# A nanobody against an SseB N-terminal domain, variant by variant

The target is an SseB protein N-terminal domain-containing protein from Actinomycetes.

Target sequence: MTAAPDVQPAMDAYQAAQGDETYDNVLRLLVKADLLVVIDPDGDGNAPTHIRNGRGERVALAFTDSTRLVAFYEGRAVDVQQRPAADVLALVAKEYDVLIIDAQHPSSFATTPEWIRGVLDEAQ

Starting nanobody (the binder), numbered sequentially rather than by an antibody scheme: EVQLVESGGGLVQAGGSLRLSCVASGITLNPYALAWYRQPPGNERDWVATIIVRKIDYADSVKGRFTVSRDNAKNTLYLQMNSLEPEDTATYYCWDLNMFIWGQGTLVTVSS

The two are predicted to dock like this:
């Protein structure tokens, strides 16, 4: 299942020619797409699962398709939901320190609340 | 295969300087989500610095002495370490936040 089919080519293009323009293009397309999230079983049922890095930052995880999600979790049973990316981004901007999309995939993409607020403001 | 390789470690006198490098192979480094950590002998791995997009953050113990930079053309992350102290003795690792991979580390020894 591919939640963000237009975002994947943009993430590939960003990895091939990293710069502000290719980075911003990922964010612009992302805001119009859906994402797959794994829901934290200990949370309120709306929060994506997260990890904490070595400085204690909350790192949210989301995925553009089920193949990349399954590869990351390696067959562990997880509760997957498809959500509008704009809703995931808004939650990350309030509650998390980093969002990683397609973690451990060569075309993975990271963003932060500062960048997220910028793209959400431009979209409205 | 994706690998991160640190280099530039060695023995240096207190007050000296070193520049560490982290080079990726198998992928282009994501210049927007990288970190440096260090592991002092017999201790746990400690956070040193993170670069996410344009924001660079440093641990209090290294602020003003250490500087992170990157060279996208060379697919390389740098850690410039100045005014080194014996407490900076550690194996230094780079970390790719997106790929969840560590390098093998490079040892820095600061003698008094």
């Amino acid at each position: 299942m591919t939640a963000a089919p237009d975002v994947q080519p943009a993430m590939d293009a960003y990895q091939a020619a990293q710069g502000d323009e290719t980075y911003d293009n990922v964010l612009r397309l992302l805001v119009k797409a859906d994402l797959l999230v794994v829901i934290d079983p200990d949370g309120d049922g709306n929060a994506p699962t997260h990890i904490r890095n070595g400085r204690g930052e909350r790192v949210a995880l989301a995925f553009t398709d089920s193949t990349r999600l399954v590869a990351f979790y390696e067959g562990r049973a997880v509760d997957v939901q498809q959500r509008p990316a704009a809703d995931v981004l808004a939650l990350v901007a309030k509650e998390y320190d980093v969002l990683i999309i397609d973690a451990q995939h060569p075309s993975s993409f990271a963003t932060t609340p500062e960048w997220i607020r910028g793209v959400l403001d431009e979209a409205q | 295969e994706v690998q991160l390789v640190e280099s530039g470690g060695g023995l240096v006198q207190a007050g000296g300087s070193l520049r560490l490098s982290c080079v990726a192979s198998g992928i282009t480094l994501n210049p927007y989500a990288l970190a440096w950590y260090r592991q002092p002998p017999g201790n746990e791995r400690d956070w040193v610095a993170t670069i996410i997009v344009r924001k660079i953050d440093y641990a209090d113990s290294v602020k003003g002495r250490f500087t992170v930079s990157r060279d996208n053309a060379k697919n390389t992350l740098y850690l410039q370490m100045n005014s080194l102290e014996p407490e900076d003795t550690a194996t230094y690792y780079c970390w790719d936040l997106n790929m969840f991979i560590w390098g093998q580390g490079t040892l820095v020894t600061v003698s008094s």

Every structure and outcome here is a computer prediction, and none comes from a laboratory measurement.

Variant 1. The binder changes from M to Q at position 99, in CDR3. The starting design has no reliable placement on the target, so M99 has no contacts to assign. The variant ranks about the same, and the start remains the running best. Trading a hydrophobic side chain for a polar one of similar length leaves the binder's position just as uncertain.

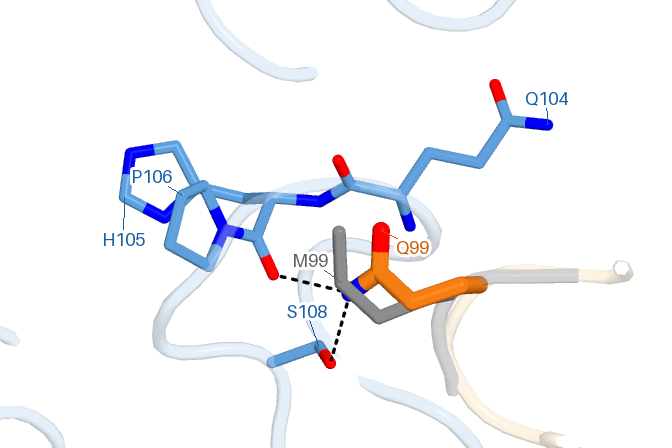
M to Q at binder position 99 near target Q104, H105, P106 and S108, with the old side chain gray, the new one orange and target residues blue. Here and below, any dashes link polar atoms that lie close in one sampled model; only those that persist from model to model count as bonds in the text.

Variant 2. The substitution is D to E at position 57, in CDR2, where the old residue likewise has no known partner. The ranking does not move, and the substitution is dropped. E keeps the negative charge and adds one carbon of reach, but the binder still finds no definite site, so there are no contacts to interpret.

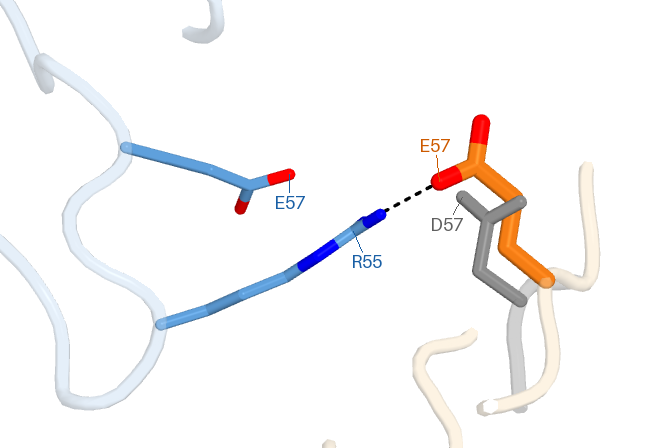
D to E at binder position 57, with target R55 and E57.

Variant 3. Next comes N to L at position 98, in CDR3, again a residue with no contacts that can be trusted. This variant ranks higher and becomes the running best. The binder now has a defined placement, in which L98 rests against target I100, S108, F109 and A110 while its backbone hydrogen bonds to the backbone of target Q104. That patch is largely nonpolar. Leucine can cover it without burying a polar amide, which probably gives the loop an anchor.

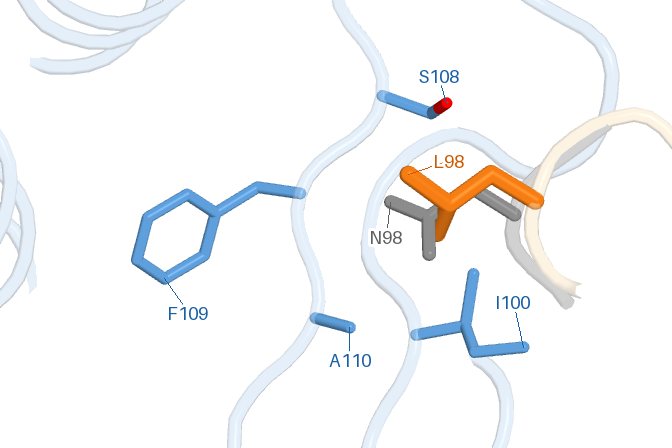
N to L at binder position 98, with target I100, S108, F109 and A110.

Variant 4. Two substitutions arrive together: P to R at position 31, in CDR1, and V to H at position 53, in CDR2. P31 lies against target Q18, and V53 against target Y23 and W115. The result is a large predicted gain, and both are carried forward in the new running best. R31 only grazes target Q15 and P106. H53 keeps both aromatic neighbors, adds packing on target Y14 and G19, and hydrogen bonds to target Y14 and D20. CDR1 also gains contacts: binder L29 meets target Q15, the backbone of binder N30 bonds to target Q18, and binder Y32 bonds to the backbone of target S108. Binder I52 loses its packing on target T112, and binder R54 its packing on target D20 and W115. Histidine's flat, polar ring looks well suited to this mixed site, but the paired change alone cannot assign the credit.

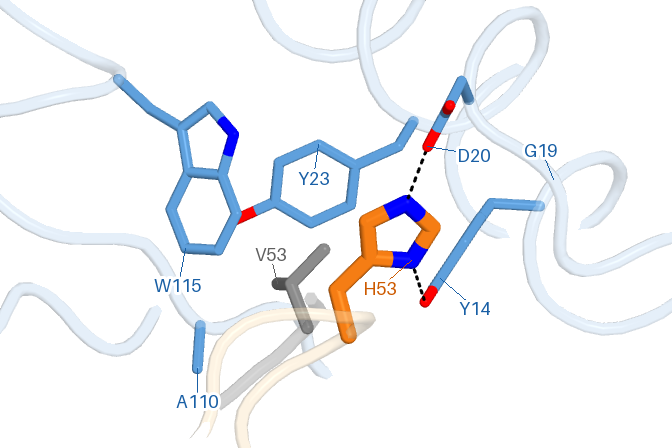
V to H at binder position 53, with target Y14, G19, D20, Y23, A110 and W115.

Variant 5. The binder goes from R to A at position 31, replacing the side chain that brushes target Q15 and P106. Computed binding is essentially unchanged, so the running best keeps R31. A31 makes no lasting contact, and binder L29 slips off target Q15. The arginine side chain therefore seems to contribute little. That points toward H53 as the source of the previous gain, although removing the proline could also have helped.

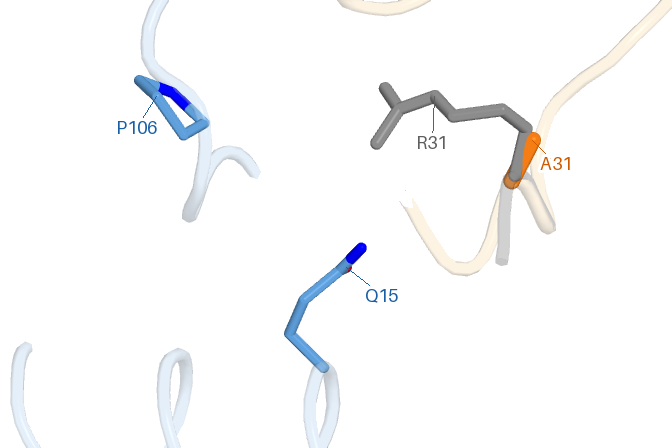
R to A at binder position 31, with target Q15 and P106.

Variant 6. The substitution is L to Y at position 97, in CDR3, where leucine only just reaches target I100. Computed binding goes up, and Y97 joins the running best. The tyrosine packs against target E57, V59, V98 and I100 and hydrogen bonds to E57. Its ring probably fills nonpolar space that leucine leaves open, while its hydroxyl suits the acidic residue at the edge. The framework adjusts too. Binder Y37 trades a bond to the backbone of target G54 for one to target E57 and packs on target N53, while binder E44 replaces W47 in packing on target R55. Binder L98 loses its contact with target I100.

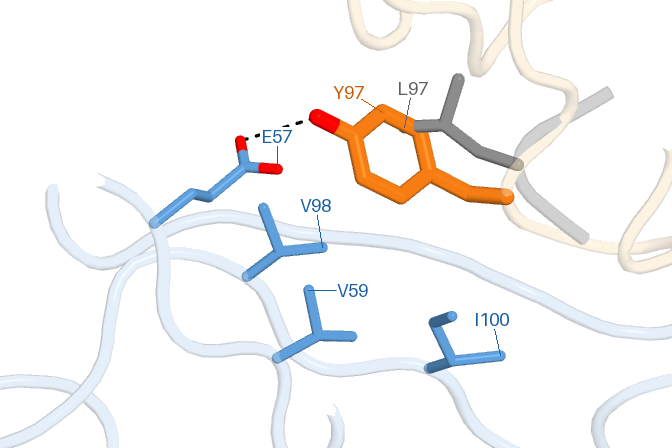
L to Y at binder position 97, with target E57, V59, V98 and I100.

Variant 7. CDR2 changes from R to K at position 54. In the running best, this arginine lies against target D20 and forms a salt bridge with it. The two designs rank about level, and R54 stays. Lysine reproduces both the packing and the salt bridge, which suggests that either long, positively charged side chain can serve this aspartate.

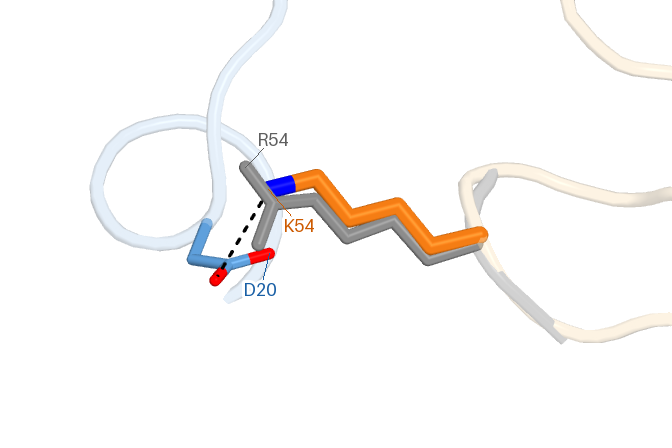
R to K at binder position 54, with target D20.

Variant 8. Here the binder changes from Y to V at position 97, where tyrosine bonds to target E57 and covers target V59, V98 and I100. The variant ranks lower and is set aside. V97 makes only a glancing contact with target I100, and binder Y37, E44, W47 and L98 return to the contacts they had with leucine at 97. Valine and leucine both fall short of tyrosine, so hydrophobicity alone appears insufficient. The site probably rewards reach and a polar tip, though these variants do not separate the two.

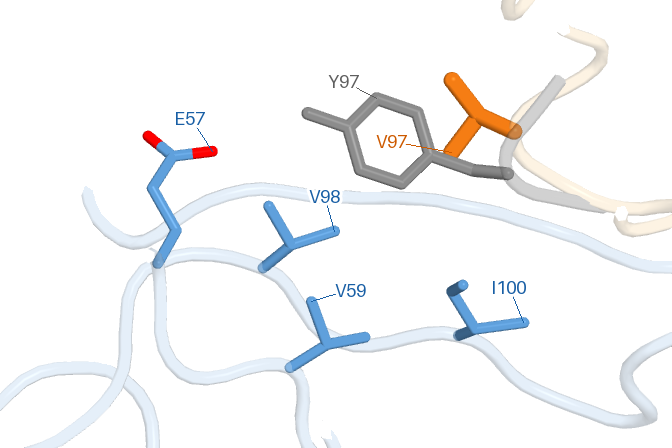
Y to V at binder position 97, with target E57, V59, V98 and I100.

Variant 9. The substitution is Y to Q at position 32, in CDR1. Y32 packs on target Y14 and Q18 and hydrogen bonds to the backbone at target S108 and A110. The outcome is a predicted loss, so the running best keeps its tyrosine. Q32 still meets Y14 and both touches and bonds to A110, but it loses Q18 and the S108 bond. Framework contacts shift as well, with binder Y37 leaving target N53 and E57. Glutamine seems able to do only part of the job of a rigid ring with a hydroxyl at its end.

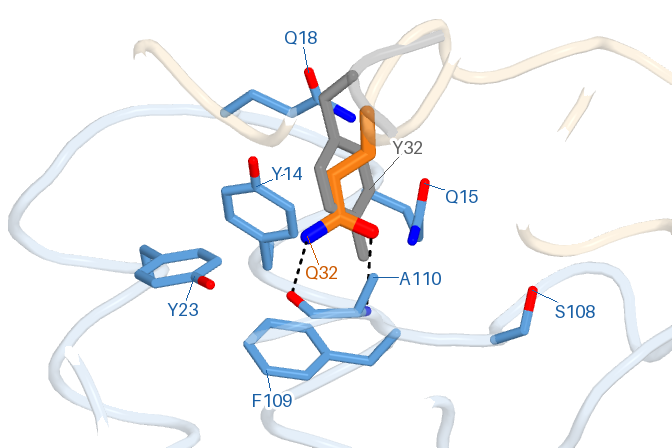
Y to Q at binder position 32, with target Y14, Q18, S108 and A110 among the residues drawn.

Variant 10. The same residue changes from Y to N at position 32, again starting from the tyrosine that links target Y14 and Q18 to S108 and A110. This design ranks worse and is not kept. N32 preserves the packing on Y14 and Q18 but makes neither backbone hydrogen bond, probably because it is too short. Each amide retains a different part of tyrosine's contacts, suggesting that the position needs packing and hydrogen bonding together.

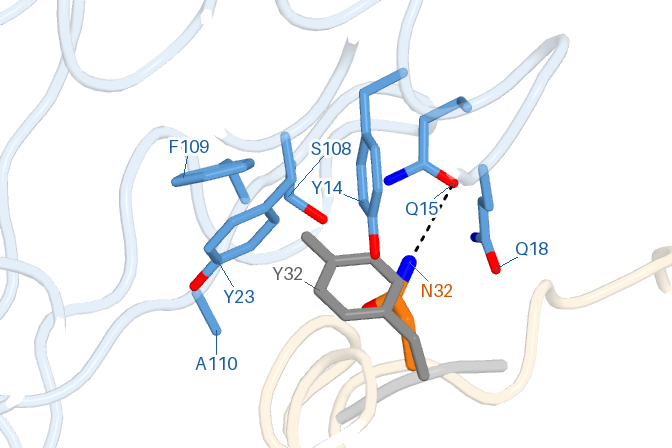
Y to N at binder position 32, with target Y14, Q18, S108 and A110 among the residues drawn.

Variant 11. The binder goes from H to I at position 53. H53 bonds to target Y14 and D20 and nestles against target Y14, G19, Y23 and W115. Computed binding goes down sharply, and the running best stands. I53 touches target Y23, T111 and W115, but it has no polar atoms in its side chain and loses Y14, G19 and D20 altogether. Farther away, binder Y32 loses its bond to target S108 and binder E44 its salt bridge to target R55. Nonpolar packing seems unable to replace what histidine provides.

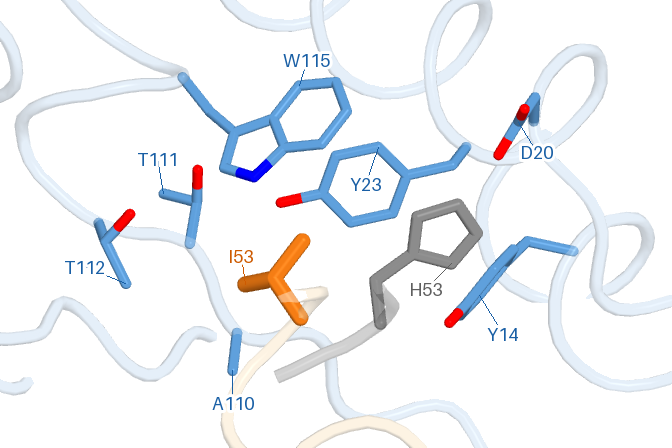
H to I at binder position 53, with target Y14, D20, Y23, T111 and W115 among the residues drawn.

Variant 12. This variant combines Y to M at position 32 with H to Y at position 53. Both old residues touch target Y14, with Y32 also bonding to target S108 and A110, and H53 to target D20. The pair ranks lower, and neither substitution is kept. M32 has no persistent contact with the target. Y53 packs on target Y14, G19, D20, Y23 and W115 and bonds to D20 and to the backbone of G19 and D20, though not to Y14. Losing Y32 could account for the decline, as in variants 9 and 10, but whether tyrosine at 53 helps or hurts remains unresolved.

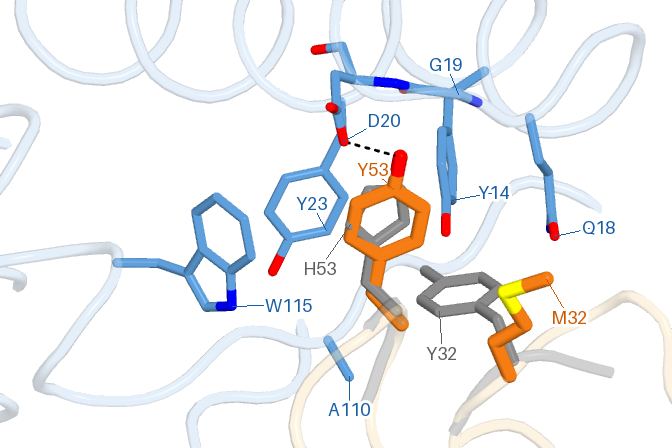
Y to M at binder position 32 and H to Y at position 53, with target Y14, Q18, G19, D20, Y23, A110 and W115.

Variant 13. The substitution is H to G at position 53, removing the side chain that sits among target Y14, G19, D20, Y23 and W115. A large predicted loss follows, and H53 stays. G53 scarcely reaches target Y23. Binder L29, N30 and R31 pick up hydrogen bonds to target Q18 or Y14, but binder Y32 loses both of its bonds to the target backbone. The new CDR1 contacts apparently cannot make up for a vacated site, and glycine may also loosen CDR2.

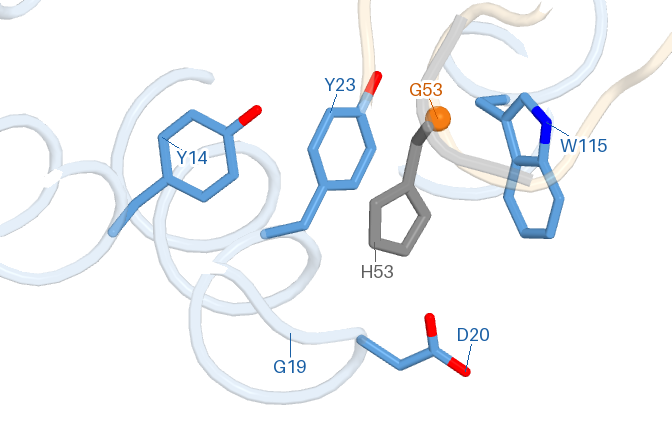
H to G at binder position 53, with target Y14, G19, D20, Y23 and W115.

Variant 14. CDR3 changes from F to L at position 100, where phenylalanine packs against target I51, F72, I100, A103 and Q104. There is no clear change in rank, so F100 remains. Leucine keeps all of those partners except target I100. The backbone of binder M99 gains a bond to target Q104, and binder Y37 loses its packing on target G54. This largely hydrophobic site appears to accept a bulky nonpolar side chain without requiring an aromatic ring.

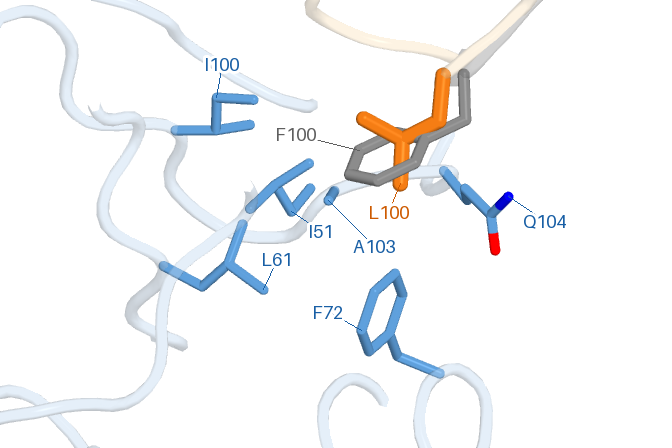
F to L at binder position 100, with target I51, L61, F72, I100, A103 and Q104.

Variant 15. The binder changes from H to V at position 53, restoring the starting residue in place of the one that bonds to target Y14 and D20. It ranks far worse than the running best and is discarded. V53 touches only target Y23 and W115, while binder R54 gains packing on W115 and binder E44 loses packing on target R55. Because R31 is still present, this variant isolates the histidine and supports it as the main contributor in variant 4. Valine, isoleucine and glycine all lack its ring and its two hydrogen bonds, which likely explains their shared result.

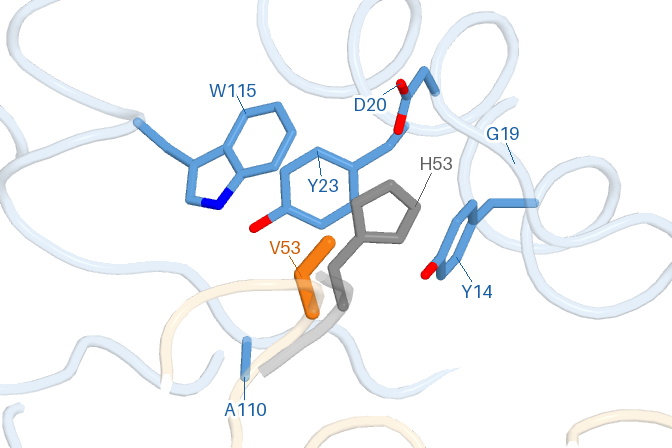
H to V at binder position 53, with target Y14, G19, D20, Y23, A110 and W115.

Variant 16. The substitutions are R to L at position 54 and L to Y at position 98. R54 forms the salt bridge to target D20, while L98 covers target S108, F109 and A110 and makes a backbone bond to target Q104. Computed binding goes down, and the running best is unchanged. L54 merely brushes target D20 and W115, with no salt bridge. Y98 keeps leucine's contacts, yet binder Y32 loses its packing on target Y14 and both backbone bonds. The missing charge may be responsible, or the larger ring at 98 may displace Y32, and the pair cannot distinguish these explanations.

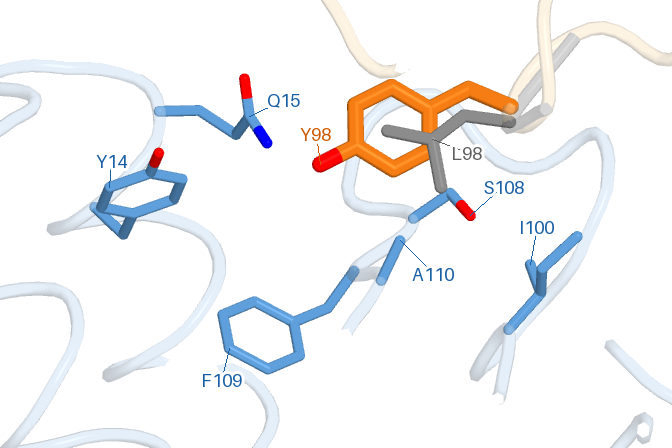
L to Y at binder position 98, with target Y14, Q15, I100, S108, F109 and A110.

Variant 17. This design pairs H to V at position 53 with F to M at position 100. H53 bonds to target Y14 and D20, and F100 sits against target I51, F72, I100, A103 and Q104. It ranks much lower, and both substitutions are dropped. V53 again reaches only target Y23 and W115, and M100, like leucine, keeps every partner but target I100. Binder Y32 loses target Q18 and S108, and binder Y37 loses its bond to target E57. Valine at 53 causes a large predicted loss by itself, so this result says little about methionine except that it does not rescue the design.

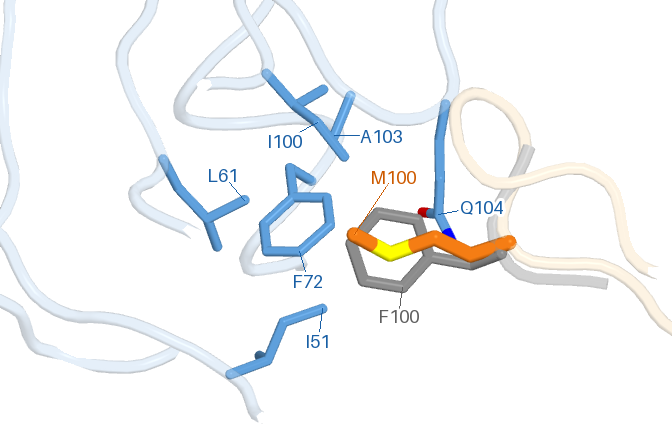
F to M at binder position 100, with target I51, L61, F72, I100, A103 and Q104.

Variant 18. The substitution is I to Y at position 52, in CDR2, where isoleucine packs among target V98, A110, T112 and W115. The predicted loss is large, so I52 stays. Despite its greater size, Y52 touches only A110 and T112. Binder Y37 also leaves target N53 and E57, and a new salt bridge from binder D57 to target R55 does not compensate. The ring is probably too large for the recess that isoleucine occupies, forcing the binder to sit differently.

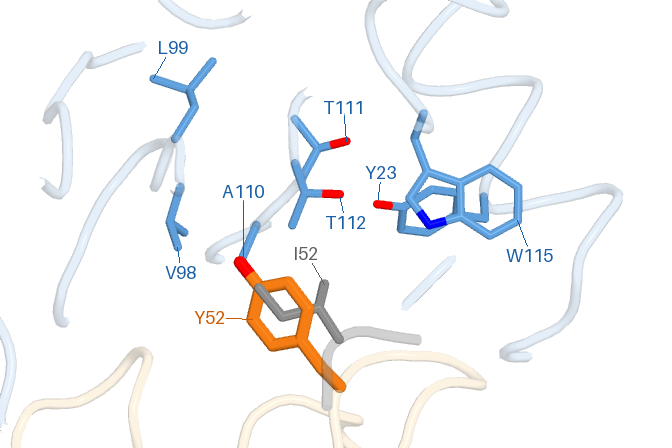
I to Y at binder position 52, with target V98, A110, T112 and W115 among the residues drawn.

The best design overall is variant 6. It carries P to R at position 31, V to H at position 53, L to Y at position 97 and N to L at position 98. It ranks far higher than the start and has a confidently predicted interface.

Final sequence: EVQLVESGGGLVQAGGSLRLSCVASGITLNRYALAWYRQPPGNERDWVATIIHRKIDYADSVKGRFTVSRDNAKNTLYLQMNSLEPEDTATYYCWDYLMFIWGQGTLVTVSS

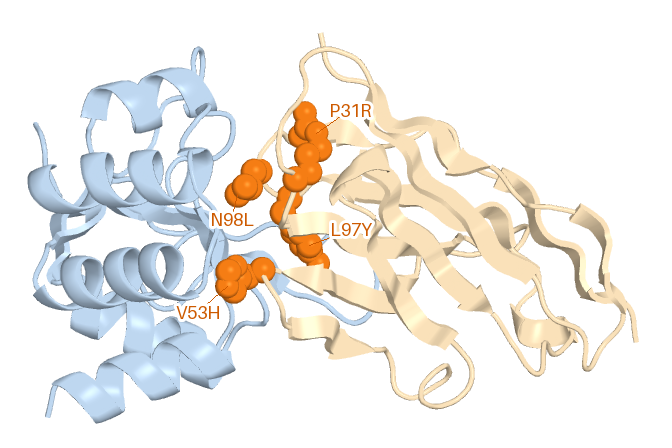
The whole final complex, with the target pale blue, the binder pale orange and the side chains that differ from the start as orange spheres.

Against this target, the predictions favor side chains that combine packing with well-placed hydrogen bonds at three binder positions. Histidine at 53 is the clearest case, sitting against target Y23 and W115 while bonding to target Y14 and D20. Tyrosine at 32 links the target's Y14 and Q18 to its backbone at S108 and A110. Tyrosine at 97 covers target V59, V98 and I100 and bonds to target E57.

Around these, the predictions favor nonpolar residues of suitable size: isoleucine at 52, leucine at 98, and phenylalanine or leucine at 100. Either arginine or lysine at 54 pairs with target D20, and position 31 accepts arginine or alanine. Binder K55 forms a salt bridge with target E114, and framework residues Y37 and E44 to W47 engage the target's stretch from N53 to E57, but no variant tests those positions.

The substitutions to avoid, by these predictions, are valine, isoleucine or glycine at 53, tyrosine at 52, glutamine or asparagine at 32, and valine or leucine at 97. Asparagine at 98 and the pairing of leucine at 54 with tyrosine at 98 are also disfavored.